# A minibinder against beta-hydroxyacyl-ACP dehydratase

The target was beta-hydroxyacyl-ACP dehydratase from Gemmataceae.

Target sequence: MPPVPFIEPAQIDCSKIVADLDEIKRLNPHRDNMLQLHAIVFLDFEAMLIAGYKDVRSDEFWVSGHMPGYPLFPGVMMCEAAAQMISFYTKKLSLFGDNLLGLGGLDGARFRYPVRPGDRLLMIGKGIKVSRRITVFDVQGYVGSNLCFEVRVSGVPIPGQENINKVLEAPKS

Starting binder: MEVIPMVLTRKEMRELVERIKEKYGDAVTVKVKHLADDDIFLVIVRFKETGKVIVYHVTEREEQ

A model of the two together, with the target as the first chain:
């Protein structure tokens, strides 16, 4: 039996952008081939709900090798996209300060429907625990009405580049 | 959506909520959500007409 959607995917208007790519890049450190989140389209901090999407392209790094002649977006990269959405949520609330969201766990991952170049992967997250020490979300990913994956993502704080730079530039006295 | 960090006592946070309600009346809803952290609150202000949301991320400080 399919799980109950946290928000019915058809009710999410992906044209109503809550955070665009520029804001995602301002808060999240992911760049280049690792950038797997393109917009946030729903965000409710009271309900601990977030939705965002990735537009899957035919020129991405995995396309030629996974699988040759038959590109399929890798399940582990769907989990990475989910983690980037949870990182955005955590960063927007400044929960981890200057630290990055480190991946503390992936639990109960299931992959149910293929995601291919040309698809929009809509991810819908529901917070289980939101704190300065850990951020835990259940995430459901959809292409249209099809549930493609679900996973529980746990994020924990880890030192960021700015913290490392500050230590290296500290005066020696 | 805008998130504004603040450091307030519990009393100052109540005063903030009351000032928002006095200023805007029925034009807004104001909700207070306590995060899993003992000392962190979100004061969530939603403007009914526009749907605009302002979130005050309040870290509670102790009174001197």

All structures and effects on binding described here were computed, and none has been tested by experiment.

## The binder loop beside target residues 129 to 133

The binder with A36L and I40V was predicted to match the starting design, which remained the incumbent. In the binder's loop, Ala36 had made a backbone-to-backbone hydrogen bond with target Val130, whereas Leu36 lay against target Lys129 and Ser131. On the binder's third strand, Val40 kept the contact that Ile40 had made with target Arg132.

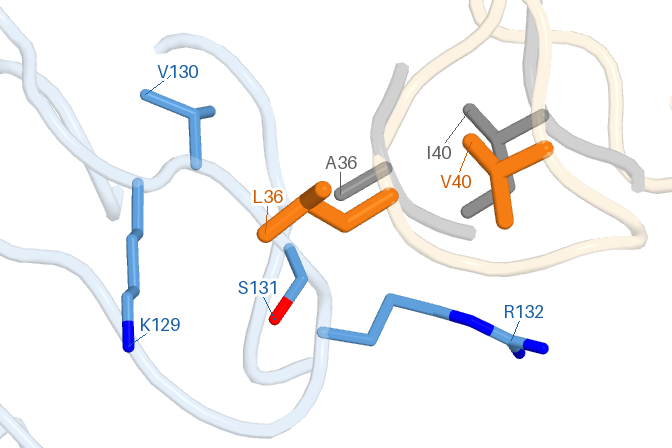
A36L and I40V near target Lys129 to Arg132, with old side chains gray, new ones orange and target residues blue. These views use one predicted model apiece and draw its polar contacts as dashes; the text goes by what most predictions agree on, which may be fewer bonds.

With L35Q, the binder was predicted to grip the target worse than the incumbent. Its loop residue Leu35 had only grazed target Leu95 and Val130, and the variant could not be placed reliably. A polar amide may have been a poor neighbor for those two hydrophobic side chains.

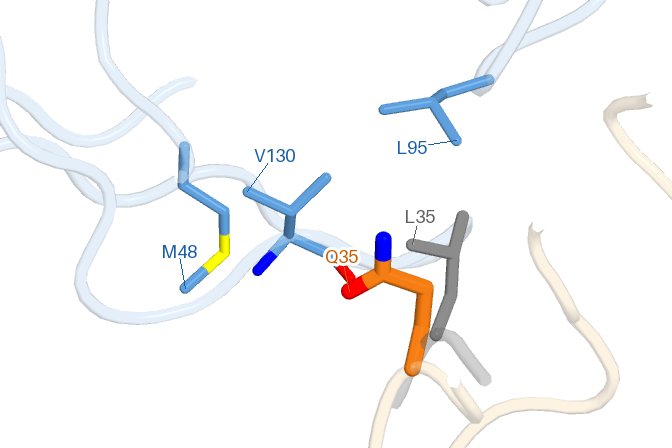
L35Q with target Met48, Leu95 and Val130.

Together, D37Q, I40Y and I44H weakened predicted binding. In the binder's loop, Asp37 had formed salt bridges with target Arg132 and Arg133, while on its third strand Ile40 had met target Arg132 and Ile44 had met target Phe45 and Glu46. No dependable pose emerged. Losing a negative charge beside two arginines was a plausible cost, but it could not be separated from the effects of the two new rings.

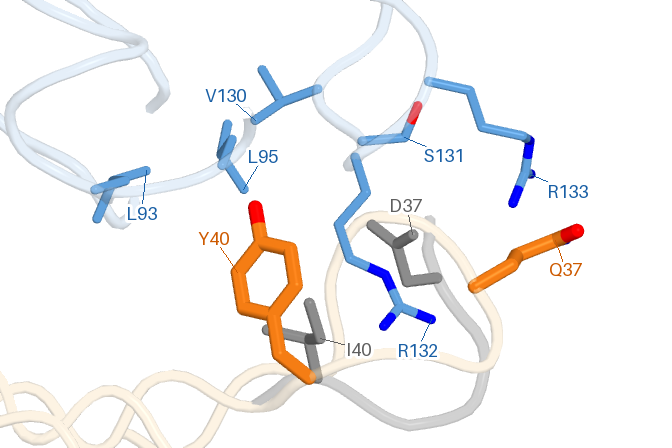
D37Q and I40Y laid onto the earlier design's pose, near target Val130 to Arg133.

## The binder's sheet and loop around target Phe45 and Leu93

As a result of L42V, predicted affinity decreased. Leu42, on the binder's third strand, had rested against target Leu93. Valine is shorter and branches closer to the backbone, so it may have fallen short of that partner, although the variant's placement was too uncertain to show this.

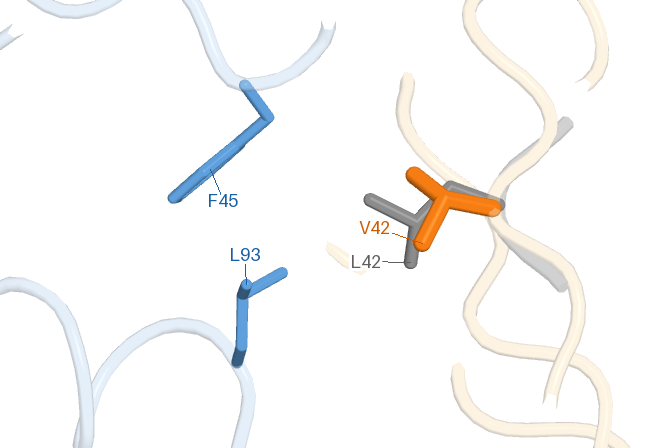
L42V superimposed on the earlier design's pose, with target Phe45 and Leu93.

The L35F change seemed to hurt modeled binding. Phenylalanine kept the hydrophobic character of binder Leu35 near target Leu95 and Val130, yet gave no convincing complex. Taken with the glutamine variant, this suggested that shape mattered here as well as polarity.

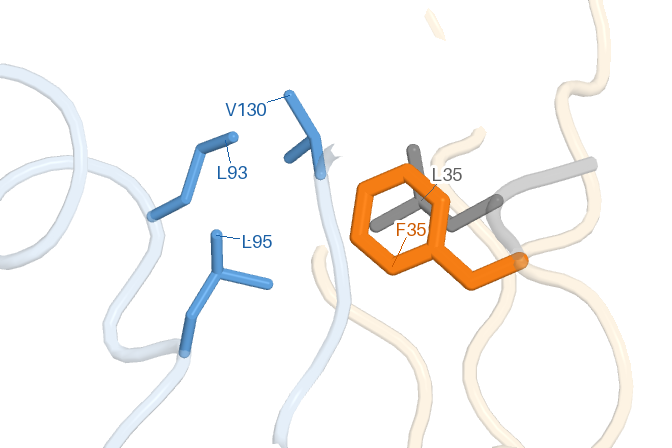
L35F beside target Leu93, Leu95 and Val130.

The binder with M1Y, L35I and L42I was predicted to underperform the incumbent. Its Met1 had lain against target Leu43 and Phe45 and made a backbone hydrogen bond to target Lys92. Tyrosine replaced that flexible chain with a ring, while the isoleucines moved the side-chain branch points near target Val130 and Leu93. The new contacts were unresolved, and no single swap could be blamed.

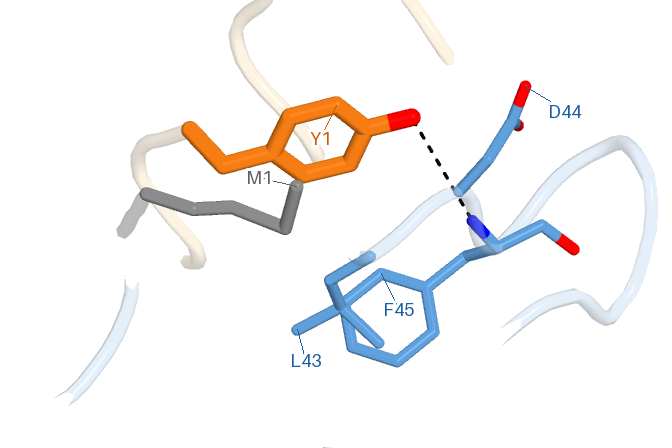
M1Y beside target Leu43, Asp44 and Phe45.

With K31L, the binder's computed grip on the target worsened. Lys31, on its second strand, had leaned on target Glu46 and formed a salt bridge with it. The variant had no trustworthy pose, but leucine cannot pair with a carboxylate, so the missing charge was a likely cause.

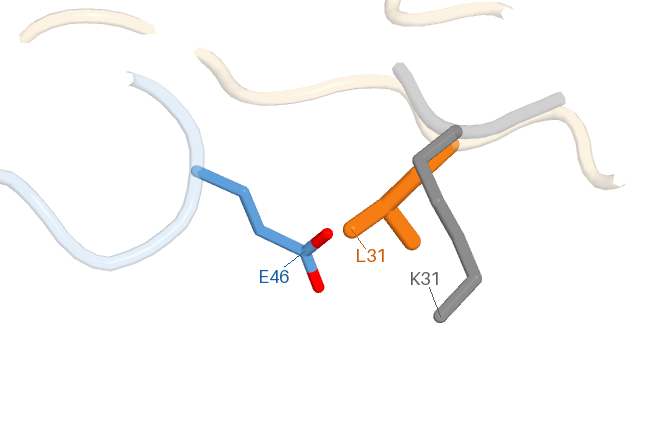
K31L opposite target Glu46.

L42M and I44Y together weakened modeled binding, and the starting design remained the incumbent. On the binder's third strand, Leu42 had contacted target Leu93, and Ile44 had contacted target Phae45 and Glu46. A more flexible methionine or a bulkier tyrosine may have disturbed this packing, but the variant could not be positioned well enough to tell.

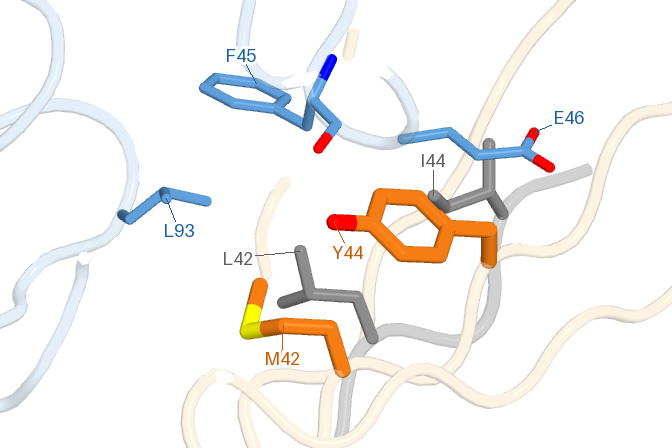
L42M and I44Y with target Phe45, Glu46 and Leu93.

## Contacts at target Arg132, Glu46 and Val130

As a result of I40V alone, predicted affinity increased, and this variant became the incumbent. Binder Val40 lay against target Arg132 as isoleucine had, and Thr59, on the binder's fourth strand, gained a hydrogen bond to the same arginine. Removing one carbon may have given those partners room to meet. Because the same swap had brought no gain alongside A36L, leucine at binder position 36 had probably offset its benefit.

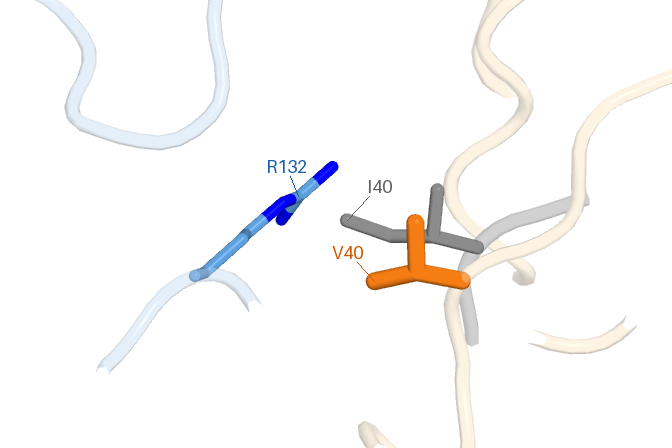
I40V beside target Arg132.

The T59W change seemed to hurt predicted binding badly. Binder Thr59 had both touched target Arg132 and hydrogen-bonded to it, and the variant had no reliable placement. Tryptophan can stack on arginine, but here the loss of the hydroxyl or the bulk of the indole apparently outweighed any such attraction.

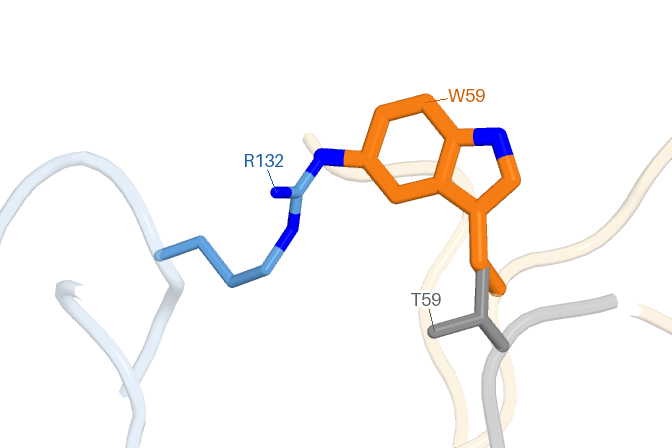
T59W beside target Arg132.

The binder with I44V and K52E was predicted to underperform the incumbent by a wide margin. The first swap shortened the side chain facing target Phae45 and Glu46. The second reversed a charge on the binder's fourth strand, where Lys52 had made no lasting target contact. With the pose in doubt, poorer packing and altered electrostatics both remained possible explanations.

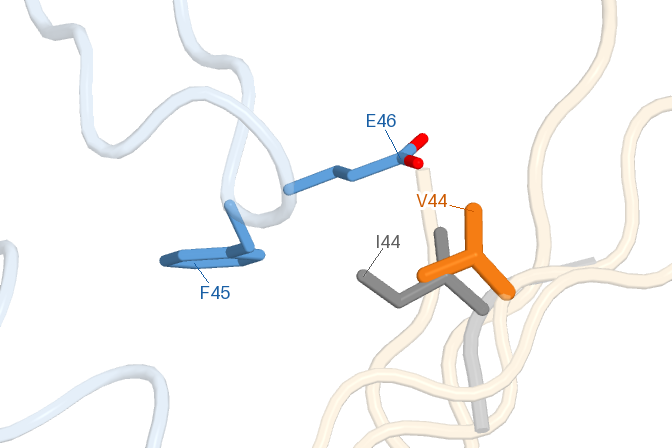
I44V with target Phe45 and Glu46.

With A36D and K48P, the binder was predicted to grip the target better, and both swaps joined I40V in the incumbent. Binder Asp36 retained alanine's contact with target Lys129 and its backbone pairing with target Val130, and added a hydrogen bond from its side chain to the Val130 backbone. A carboxylate can accept such a bond, whereas a methyl group cannot.

Binder position 48, in a loop, had no consistent target contact as lysine or proline. Elsewhere, binder Arg46 gained a salt bridge with target Glu46, while binder Ile44 lost contact with target Phe45. The aspartate offered the more direct explanation, but proline may have contributed by stiffening its loop.

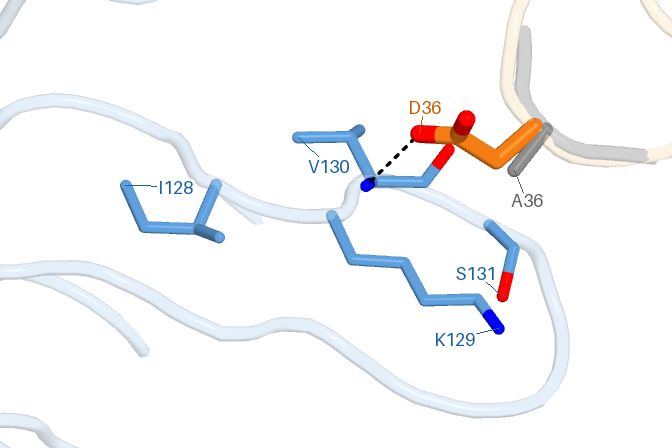
A36D alongside target Ile128, Lys129, Val130 and Ser131.

L35K, D36Y and L42F together greatly weakened predicted binding. They put a charge where binder Leu35 now nestled against target Val130, removed the carboxylate bonded to that valine's backbone, and enlarged the side chain facing target Leu93. Any of these could have been costly, and no clear bound arrangement emerged to distinguish them.

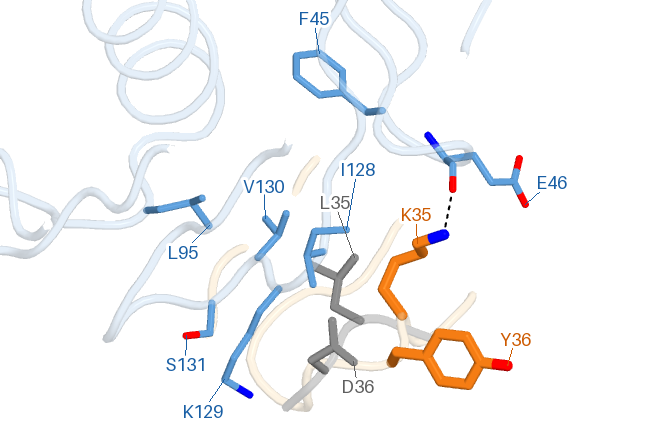
L35K and D36Y with target residues including Leu95, Lys129 and Val130.

As a result of D37V, computed affinity decreased sharply. In the incumbent, binder Asp37 had touched target Ser131 and Arg132, holding the arginine through a salt bridge and a hydrogen bond to its backbone. The variant's pose was uncertain, but a valine side chain can supply neither polar interaction, which probably contributed to the loss.

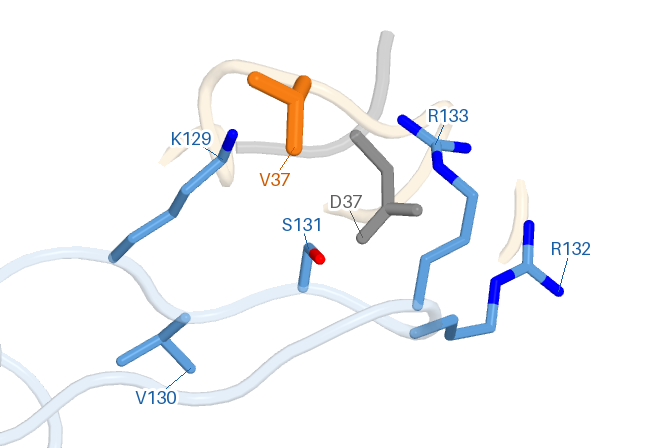
D37V near target Ser131, Arg132 and Arg133.

## The edge at target Ser94 and the supporting scaffold

The P5V change seemed to help predicted binding greatly, and it was carried into the incumbent. Pro5, on the binder's first strand, had made no persistent target contact. Val5 only brushed target Ser94, although binder His57 now also settled against that serine. These small contacts hardly explained so large a gain. Valine favors strands and restores the backbone NH that proline lacks, so a better-formed binder sheet was a reasonable inference.

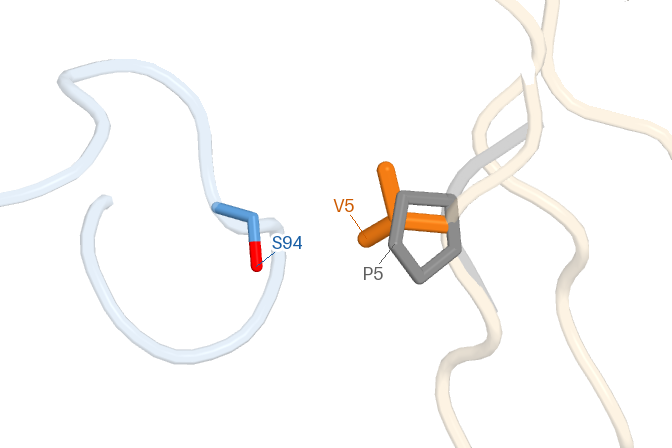
P5V near target Ser94.

The binder with M13L was predicted to match the incumbent, and the swap was not kept. Position 13 lay in the binder's first helix, where neither side chain regularly met the target. Exchanging one hydrophobic residue for another of similar size apparently mattered little there.

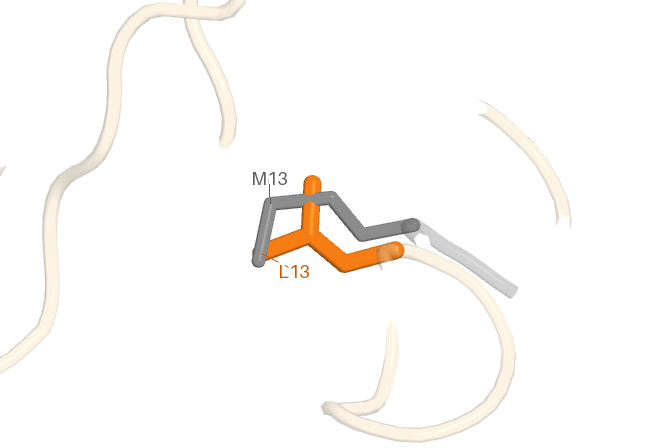
M13L, with no target residue close enough to be drawn.

## The flanks of the binder loop and its contact with Val130

With H34Q, F41Y and R61K, the binder was predicted to grip the target better, and all three swaps entered the incumbent. They lay in the binder's second strand, third strand and terminal loop respectively, and none of these positions engaged the target steadily before or after. Binder Thr59 recovered its hydrogen bond and packing with target Arg132, which had lapsed in the preceding incumbent. An indirect adjustment of the sheet was possible, but no individual swap could be credited.

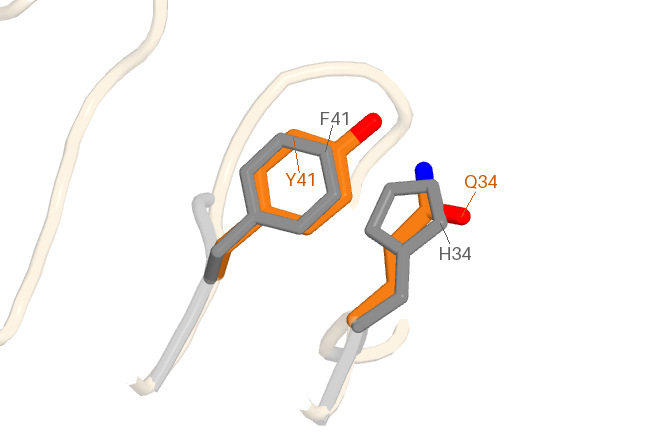
H34Q and F41Y, with no target residue near enough to appear.

L35A greatly weakened predicted binding and was not retained. Binder Leu35 had rested on target Val130, whereas Ala35 had no stable target contact. Binder Asp36 also lost its backbone pairing with target Val130, and binder Lys33 lost its packing against target Glu46 and Met48. Binder Asp37 regained a salt bridge with target Arg132, absent from the incumbent, but this evidently did not compensate. The spread of the losses suggested that leucine helped seat both the loop and the adjoining strand.

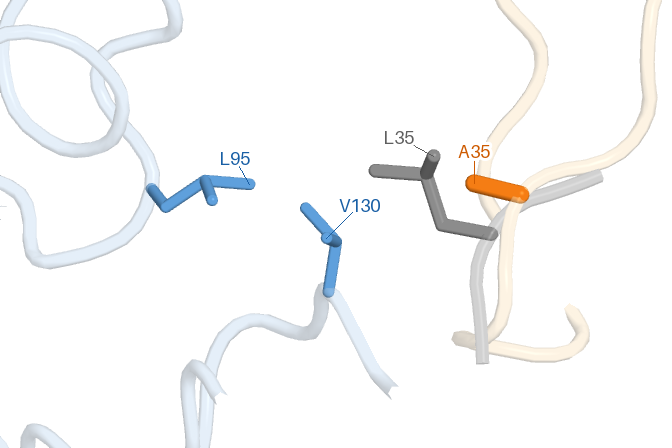
L35A with target Leu95 and Val130.

## The interface as a whole

The best design carried P5V, H34Q, A36D, I40V, F41Y, K48P and R61K, and was predicted to bind far better than the starting design, with a confidently modeled interface.

Final binder: MEVIVMVLTRKEMRELVERIKEKYGDAVTVKVKQLDDDDVYLVIVRFPETGKVIVYHVTEKEEQ

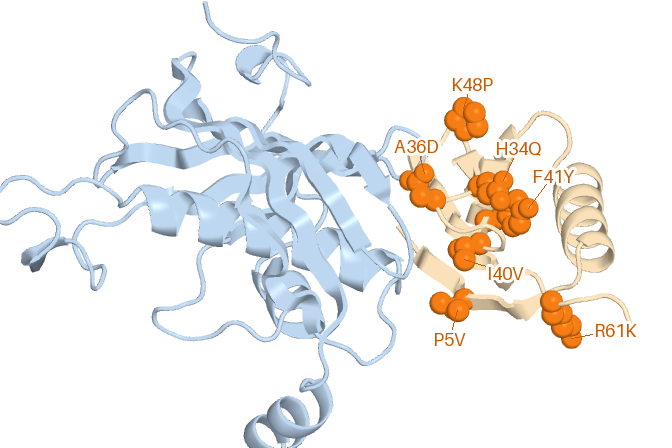
The final complex, with the target pale blue, the binder pale orange and side chains that differ from the start as orange spheres.

Along target Lys129 to Arg132, the predictions favored a binder loop with leucine at 35 against Val130, aspartate at 36 to bond to that valine's backbone, and aspartate at 37 beside Arg132. The preference at 36 rested on a paired swap, and binder Asp37 ended with its hydrogen bond but without a salt bridge. Target Arg132 was best accommodated by compact binder side chains, Val40 for packing and Thr59 for hydrogen bonding.

Across the binder's sheet, the favored design kept aliphatic Leu42 and Ile44 against target Leu93 and Glu46. The binder's basic Lys31, Lys33 and Arg46 surrounded that glutamate, with Arg46 forming salt bridges to it and to target Asp44. Binder Met1, Val3 and His57 covered target Lys92 to Leu95, with Met1 also reaching target Leu43 and Phe45. At binder position 5, valine was strongly preferred to proline despite scant direct contact.

The predictions disfavored every replacement tried for binder Leu35 and Leu42, hydrophobic substitutes for the charges at 31 and 37, and tryptophan at 59. Variants with new aromatic rings at binder positions 1, 36, 40, 42 or 44 also fared worse, although each carried other swaps. Overall, the models favored compact packing, polar groups matched to the target's backbone and charges, and a strand-forming residue at the edge of the interface.